Designing a minibinder against a chalcone isomerase domain-containing protein

This site, on a chalcone isomerase domain-containing protein from Gammaproteobacteria, sets oily side chains beside charged ones. A binder must cover neighboring loop phenylalanines, an isoleucine and a methionine while accommodating nearby lysines. All structures and binding effects described here are computed, not measured.

Target sequence: MIKRALVLGTMLFACGNAVAGSEISGVNLPDSITLQDKVLSFNGAGVRSKFFIDLYVGSLFTVGQVDQASKVIDSDQPAAIRLNITSGMITSEKMTDAMNEGFDRATDGDSASIADSIKEFIATFEEPIQEGDQFTLLSVPGEGVISYKNGKQLSVTRGETFRKAVMAIWLGKNPTDKGLKEDMLEG

Starting binder, 86 residues: SLENYEPTETWVKELKNEDGEVVIYLVQTVLKNKDTGEEKYRLSRYDRDLDTGELTLITSVIVNDESEGLVNPDTGEVSPELLAQQ

Modelled complex:
């Protein structure tokens, strides 16, 4: 009896269209979150992997449903990206390195004008990271990014250019993970 | 050259058919340079014969972060480009 391994692989990829109130990799995906008195609805989520190993679940929360990165990056509406750590492979050092690489990609290597903001933002990841940790990055157009770890606000980093660069790490033209970008945008 | 690299962690992902039987093992070993701390990864795919339980090594490659996107994380399929670089 021949089993179709491709069907199994397809079913694993089909979880990329996550539904509000569902679960991915043991991570609950709430229908909405409220931060700074802003109610944001679940838009999409996916898994960031290092080859075969799942590193985190990334999710996007928005005011209205969006299917294009510009409706987040160039919008006057708030949005949030949430990272739920799913692997013990993630350390503070590795996350810091990944964020610096993400900014380099997001700015095409031209990040000097936001260097101080990047340094302040990256401090969000300085404390030891454990499997089960949650980071939430609230984008507030015209103001900046408010960073949370496990529900605790850690920083407010101002700047519109900086805000766009943070969101572009996941949603930009050169994202960290193209599959995750598609999944966040209901791909 | 892998002369100064040593294996540190090994991770195994099981791919199952609709009956819950394992048909593929995907194996990832972190290789860490003793002198520099540089990391590489040994990625292997084994197919499991459902009748005999025998494992067949299908691919084994050494990769680094620059190889992301050249390996399918859900099937273990390796691009022809990456195979040619081995």
């Amino acid at each position: 009896m021949i089993k179709r391994a491709l069907v199994l692989g397809t079913m694993l990829f089909a979880c990329g269209n996550a539904v509000a109130g569902s679960e991915i990799s043991g991570v609950n995906l709430p229908d909405s979150i409220t931060l700074q008195d802003k109610v944001l609805s679940f838009n999409g989520a996916g898994v960031r992997s290092k080859f075969f190993i799942d590193l985190y679940v990334g999710s996007l929360f928005t005011v209205g449903q969006v299917d294009q990165a510009s409706k987040v990056i160039d919008s006057d509406q708030p949005a949030a990206i949430r990272l739920n750590i799913t692997s013990g492979m993630i350390t503070s050092e590795k996350m810091t390195d990944a964020m610096n690489e993400g900014f380099d990609r997001a700015t095409d290597g031209d990040s000097a004008s936001i260097a101080d903001s990047i340094k302040e933002f990256i401090a969000t990841f300085e404390e030891p990271i454990q499997e089960g940790d949650q980071f939430t990055l609230l984008s507030v157009p015209g103001e900046g990014v408010i960073s949370y770890k496990n529900g605790k606000q850690l920083s407010v980093t101002r700047g519109e250019t900086f805000r766009k660069a943070v969101m572009a790490i996941w949603l930009g033209k050169n994202p960290t993970d193209k599959g995750l970008k598609e999944d966040m945008l209901e791909g | 050259s892998l002369e100064n690299y040593e294996p540190t962690e090994t991770w195994v992902k099981e791919l199952k058919n609709e009956d819950g039987e394992v048909v593929i093992y995907l194996v990832q070993t972190v290789l860490k340079n003793k002198d520099t701390g540089e990391e590489k990864y040994r990625l292997s795919r084994y197919d499991r014969d459902l009748d005999t339980g025998e494992l067949t090594l299908i691919t084994s490659v050494i990769v680094n972060d620059e190889s992301e996107g050249l390996v399918n994380p859900d099937t273990g399929e390796v691009s022809p480009e990456l195979l040619a670089q081995q």

Each step modifies the running best, initially the starting binder. Residues belong to the binder unless marked as the target's.

1. Problem: Leu43, on strand 3, rests against target Phe51 and Phe52. What does Leu43 to Met do? Solution: Predicted affinity falls sharply, and no reliable binding arrangement emerges. Methionine is also hydrophobic, so leucine's branched shape may be what suits these rings.

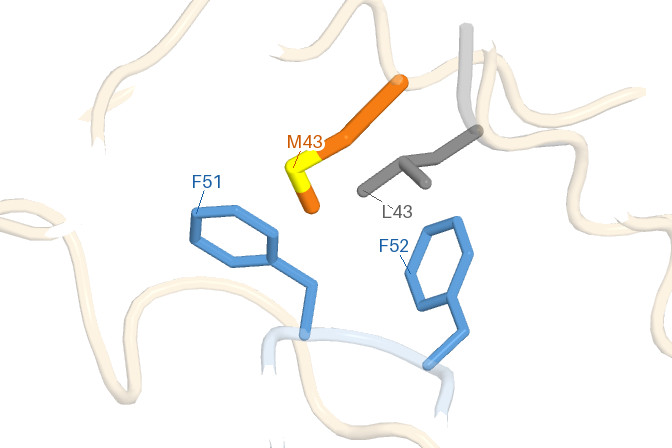
Leu43 to Met beside target Phe51 and Phe52, with the old side chain gray, the new one orange and target residues blue. Here and below, any dashes link polar atoms that lie close in one sampled model; only those that persist from model to model count as bonds in the text.

2. Problem: Tyr41, on strand 3, lies against target Lys50 and Phe51. Lys13 grazes target Phe52, and Pro73 grazes target Phe51 and Phe52. What follows from Lys13 to Met, Tyr41 to Met and Pro73 to Tyr? Solution: Predicted binding is much weaker, with no dependable complex. Losing the ring at position 41 could remove important packing, but the substitutions are not separated.

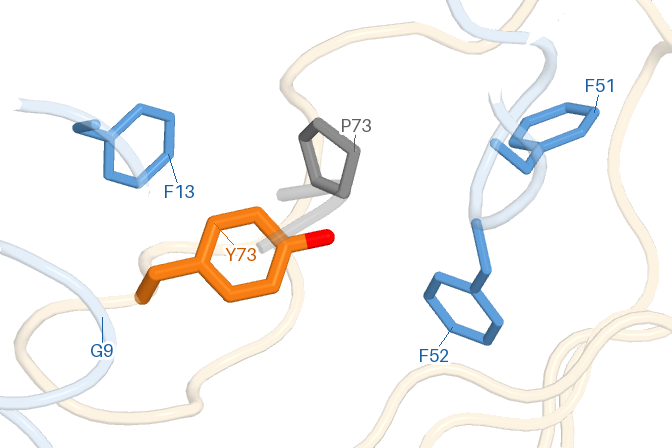
Pro73 to Tyr, overlaid on the earlier complex, with target Phe13, Phe51 and Phe52.

3. Problem: On strand 2, Leu26 contacts target Phe52 and Val30 brushes target Met89, while loop residue Glu68 forms a salt bridge with target Arg48. How do Leu26 to Met, Val30 to Lys and Glu68 to Tyr fare? Solution: Predicted affinity decreases greatly, and the binder's placement becomes uncertain. Removing an acid and adding a lysine may suit this positively charged site poorly.

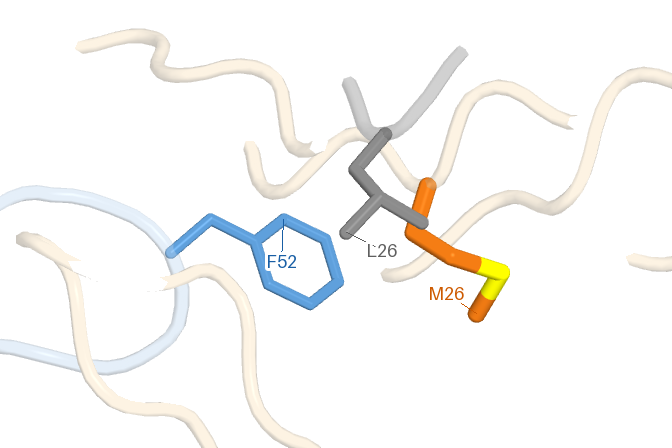
Leu26 to Met, overlaid on the earlier complex, with target Phe52.

4. Problem: Loop residue Glu21 has no lasting target contact, while Leu43 meets target Phe51 and Phe52. What about Glu21 to Asp with Leu43 to Ile? Solution: The pair gives far weaker predicted binding and no trustworthy complex. Branching closer to the backbone may spoil the fit at position 43, though Asp21 could contribute.

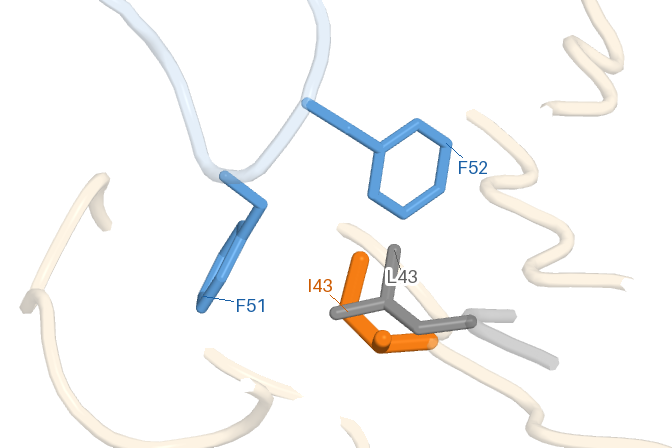
Leu43 to Ile beside target Phe51 and Phe52.

5. Problem: Val63, on strand 4, sits against target Phe51. What does Val63 to Gly do? Solution: Predicted affinity falls steeply, leaving no clear binding arrangement. Glycine removes the side chain and favors strands less, so both packing and sheet stability probably suffer.

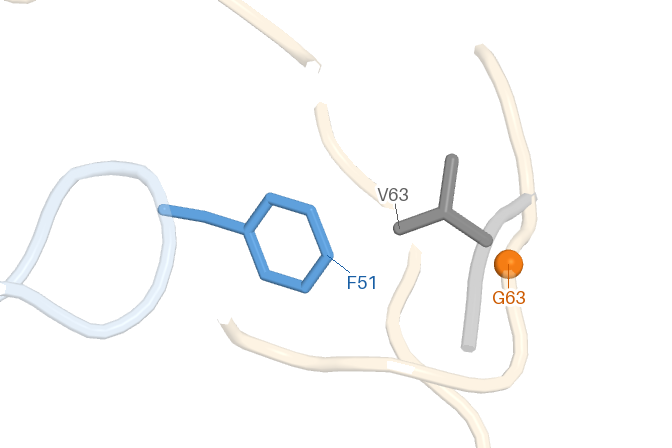
Val63 to Gly, overlaid on the earlier complex, with target Phe51.

6. Problem: Trp11, on strand 1, covers target Ile53 and Met89, and loop residue Asn72 skims target Phe52. What comes of Trp11 to Phe with Asn72 to Asp? Solution: Predicted affinity rises, and both substitutions enter the running best. The binder shifts, but both positions keep their partners. A smaller ring may fit more easily, or the added acid may complement the site's charge; the contacts do not settle it.

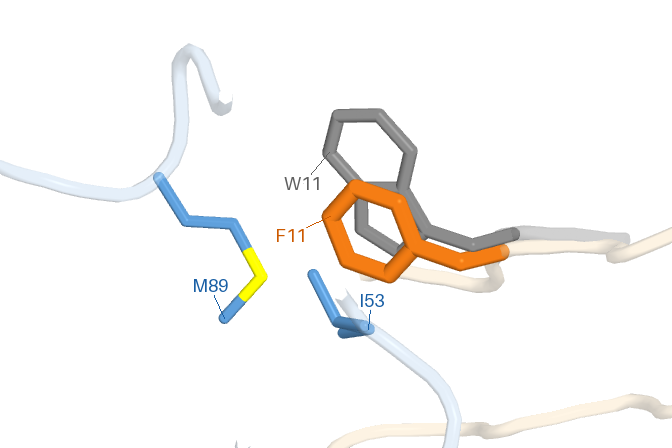
Trp11 to Phe beside target Ile53 and Met89.

7. Problem: Lys13, on strand 1, lightly touches target Phe52, while Val23, on strand 2, has no regular target partner. How do Lys13 to Ser and Val23 to Ile fare? Solution: Predicted binding is far weaker, and the binder cannot be placed reliably. Serine may be too short to reach the target loop, although Ile23 could also disturb the sheet.

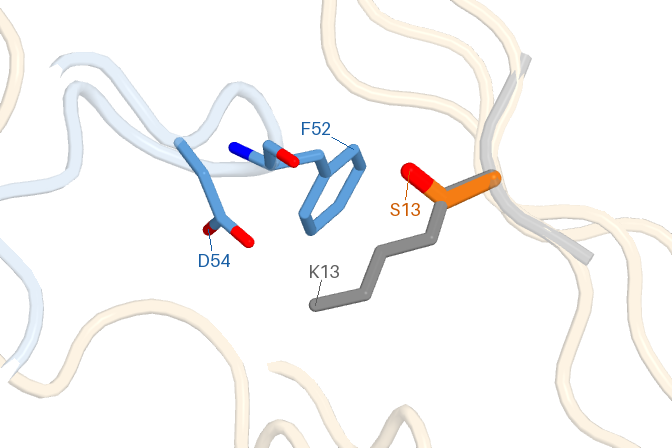
Lys13 to Ser, overlaid on the earlier complex, with target Phe52 and Asp54.

8. Problem: Gln28, on strand 2, hydrogen bonds to the backbone of target Lys50 and Phe52 and touches target Ile53. What does Gln28 to Leu do? Solution: Predicted affinity decreases. Leu28 meets target Phe51, Phe52, Ile53 and Met89, and a shift brings Phe11 to target Gly88 and Tyr41 to target Met89. However, Leu43 and Ser67 lose their packing against target Phe51, and Glu68 loses its salt bridge to target Arg48. The new contacts apparently cannot repay these losses together with the missing hydrogen bonds.

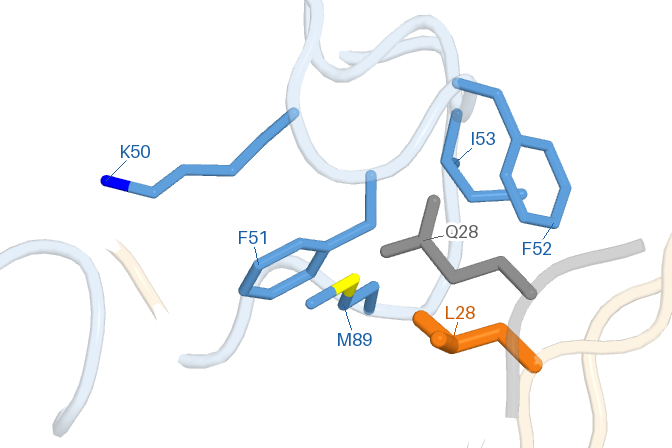
Gln28 to Leu among target Lys50, Phe51, Phe52, Ile53 and Met89.

9. Problem: Glu9, on strand 1, brushes target Met89, Lys13 brushes target Phe52, and Val23 lacks a lasting contact. What follows from Glu9 to Tyr, Lys13 to Phe and Val23 to Thr? Solution: Predicted affinity falls heavily, with no credible complex. The new rings may crowd the interface, but as in step 7, positions 13 and 23 change together.

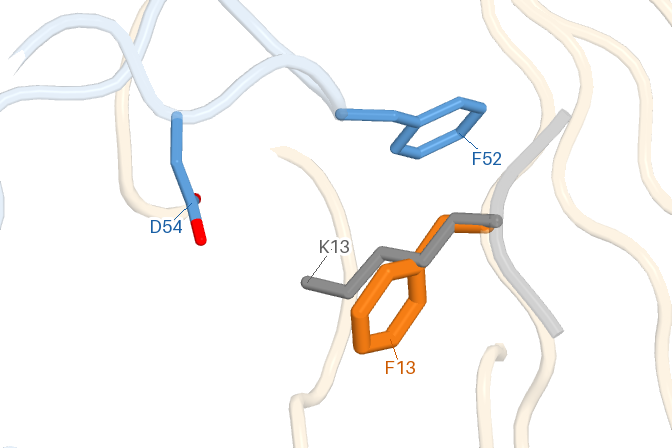
Lys13 to Phe, overlaid on the earlier complex, with target Phe52 and Asp54.

10. Problem: The binder's Asp51 lies in a loop without persistent target contact. What does Asp51 to Glu do? Solution: Predicted affinity is essentially unchanged, and the running best stays. The binder shifts, but Glu51 keeps the charge and also finds no partner, which probably explains the tie.

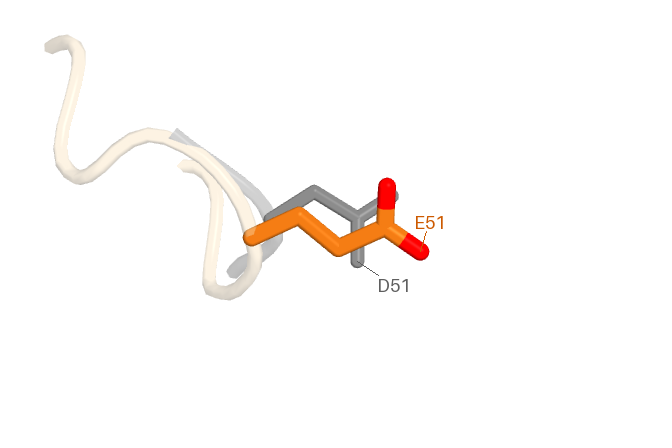
Asp51 to Glu, with no target residue close enough to draw.

11. Problem: Leu26 and Leu43 both contact target Phe52, and Leu43 also meets target Phe51. What about Leu26 to Gly with Leu43 to Tyr? Solution: Predicted binding becomes much weaker, and no arrangement is convincing. Glycine may leave a cavity while tyrosine overfills the neighboring space.

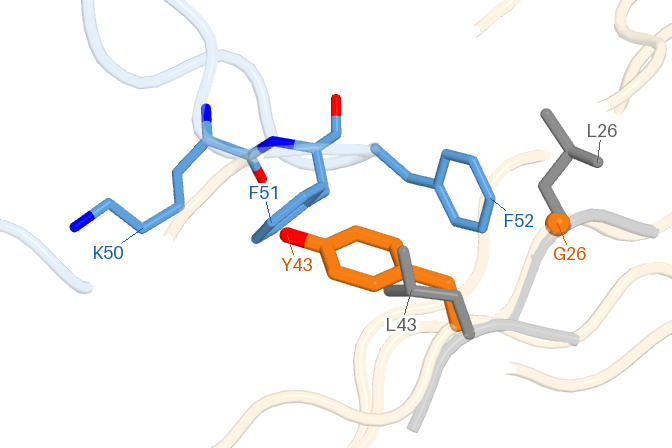
Leu43 to Tyr and Leu26 to Gly, overlaid on the earlier complex, with target Lys50, Phe51 and Phe52.

12. Problem: Leu15, on strand 1, has no regular target contact; Leu43 presses on target Phe51 and Phe52, which Pro73 skims. How do Leu15 to Ile, Leu43 to Met and Pro73 to Ile fare? Solution: Predicted affinity decreases sharply, without a dependable complex. Met43 may be reason enough, given its effect alone in step 1.

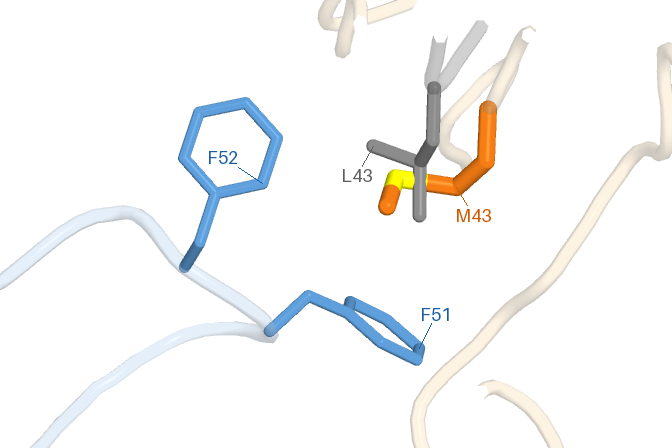
Leu43 to Met beside target Phe51 and Phe52.

13. Problem: Loop residue Asn64 just reaches target Phe51. What does Asn64 to Asp do? Solution: Predicted binding is weaker. Asp64 keeps that faint contact, but the binder shifts, losing Gln28's packing against target Ile53 and Glu68's salt bridge to target Arg48. Another acid near Asp65 and Glu68 may distort the loop through repulsion.

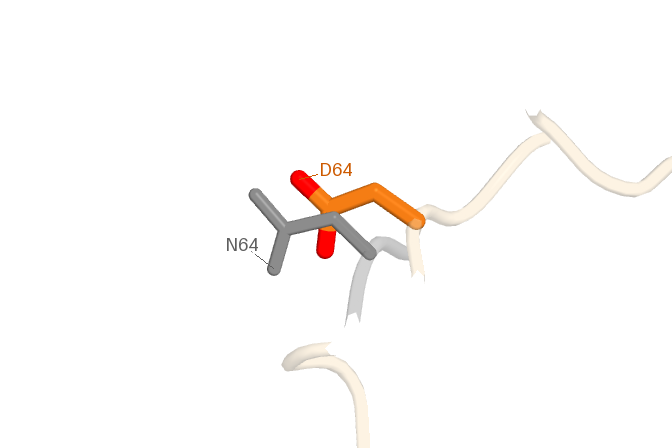
Asn64 to Asp, with no target residue close enough to draw.

14. Problem: Gln28 hydrogen bonds to the backbone of target Lys50 and Phe52 and leans on target Ile53. What comes of Gln28 to Trp? Solution: Predicted affinity falls a long way, and placement becomes unreliable. The rigid double ring is probably too bulky here.

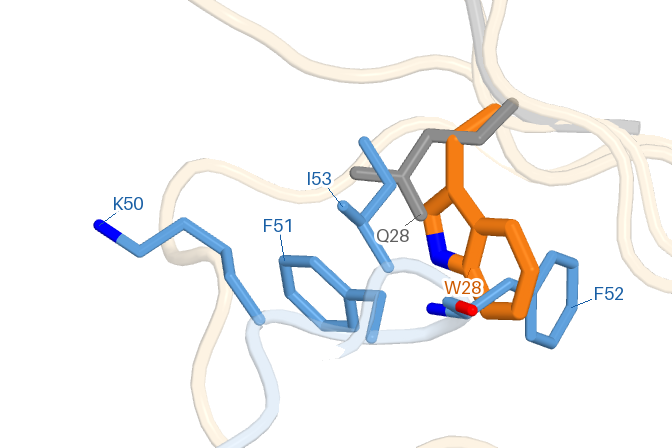
Gln28 to Trp, overlaid on the earlier complex, with target Lys50, Phe51, Phe52 and Ile53.

15. Problem: In the binder's loops, Glu18 has no lasting target partner, and Pro73 grazes target Phe51 and Phe52. What about Glu18 to Ser with Pro73 to Lys? Solution: Much weaker predicted binding results, with no clear complex. Proline may hold its loop in shape, or the more positive binder may be repelled by the site.

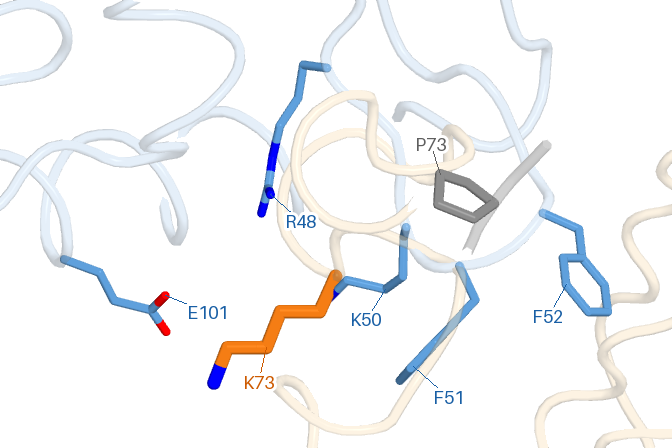
Pro73 to Lys, overlaid on the earlier complex, with target Arg48, Lys50, Phe51 and Phe52.

16. Problem: Gln28 offers its amide to the backbone of target Lys50 and Phe52 while touching target Ile53. What does Gln28 to Met do? Solution: Predicted affinity increases, and Met28 joins the running best. It nestles against target Lys50, Phe51, Phe52, Ile53 and Met89. As the binder shifts, Lys13 gains a hydrogen bond to the backbone of target Phe52, while Val71 loses its packing on that residue. A flexible, unbranched chain probably fills this space more comfortably than leucine or tryptophan.

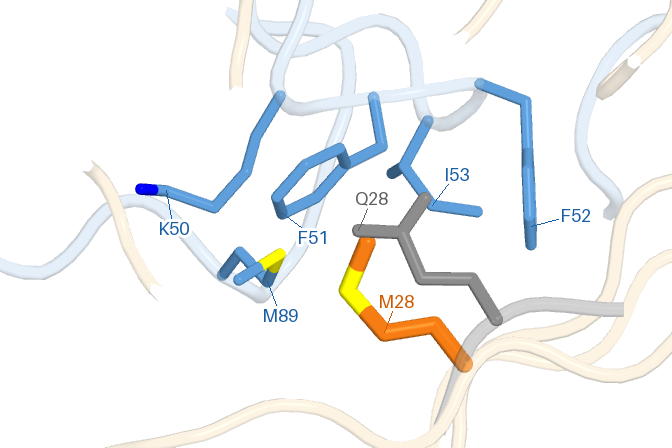
Gln28 to Met among target Lys50, Phe51, Phe52, Ile53 and Met89.

17. Problem: Phe11 covers target Ile53, Gly88 and Met89. Among loop residues, Ser67 skims target Phe51 and Asp74 has no regular partner. What follows from Phe11 to Pro, Ser67 to Leu and Asp74 to Asn? Solution: Predicted affinity decreases steeply, with no reliable arrangement. Proline is the likeliest cause, since it removes the aromatic ring and tends to break strands, but it is not tested alone.

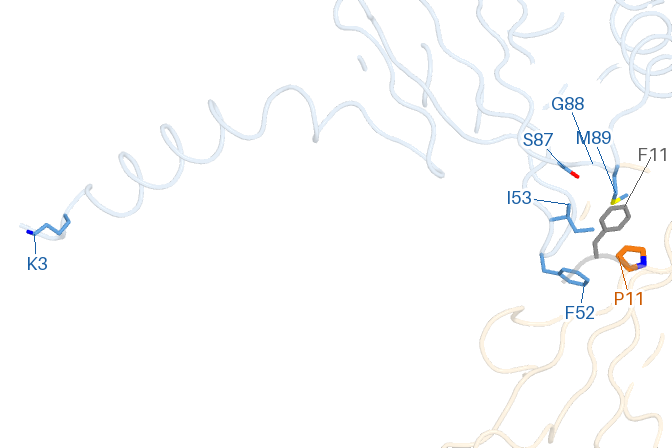
Phe11 to Pro near target Ile53, Gly88 and Met89.

18. Problem: Glu9 and Arg42, on strands 1 and 3, lack lasting target contacts, and Ser67 brushes target Phe51. How do Glu9 to Gly, Arg42 to Gln and Ser67 to Gln fare? Solution: Predicted binding is stronger, and all three are kept. Their own contacts stay the same, but the binder shifts and Glu68 settles against target Lys50. The benefit seems indirect and cannot be assigned to one substitution.

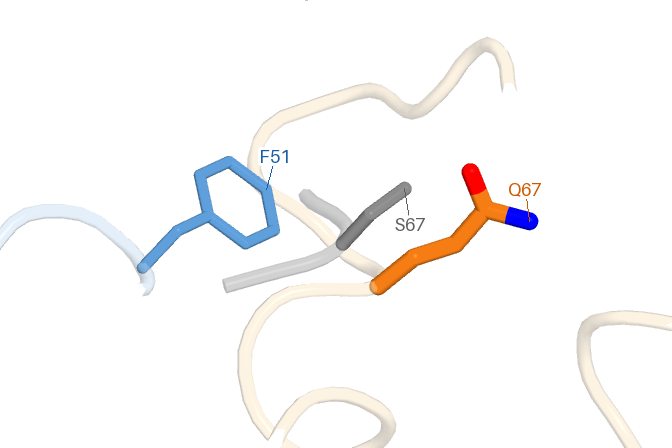
Ser67 to Gln beside target Phe51.

The best design overall comes from step 18 and carries Glu9 to Gly, Trp11 to Phe, Gln28 to Met, Arg42 to Gln, Ser67 to Gln and Asn72 to Asp. Its predicted binding is far stronger than the starting binder's, and its interface is modelled with confidence.

Final sequence: SLENYEPTGTFVKELKNEDGEVVIYLVMTVLKNKDTGEEKYQLSRYDRDLDTGELTLITSVIVNDEQEGLVDPDTGEVSPELLAQQ

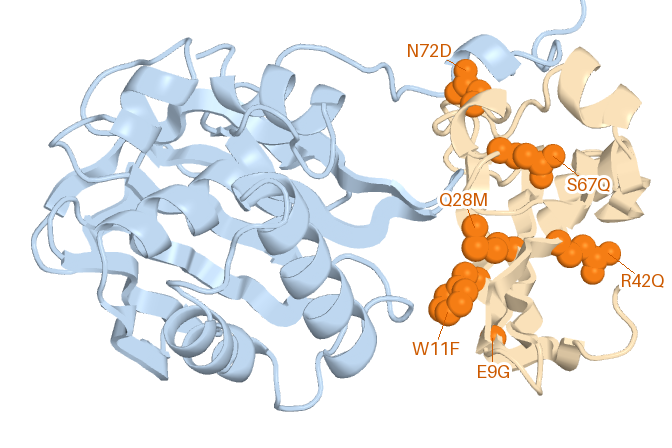
The final complex, with the target pale blue, the binder pale orange and side chains that differ from the start as orange spheres.

For this target, the predictions favor a closely fitted hydrophobic surface around its Phe51 and Phe52. Leu43 meets both rings, Tyr41, Val63 and Val71 surround the first, and Lys13 and Leu26 cover the second. Flexible Met28, the only substitution to raise predicted affinity alone, reaches from these rings to target Ile53 and Met89, where aromatic Phe11 also rests. Acids complete the modelled interface: Glu39 pairs with target Lys94, Asp65 pairs with target Lys50, and Glu68 hydrogen bonds to the backbone of target Phe51.

The predictions disfavor methionine at binder position 43, leucine or tryptophan at 28, glycine at 63 and aspartate at 64. Less certainly, because the evidence comes from combined substitutions, they favor avoiding proline at 11 and keeping Lys13, Leu26, Tyr41 and Pro73.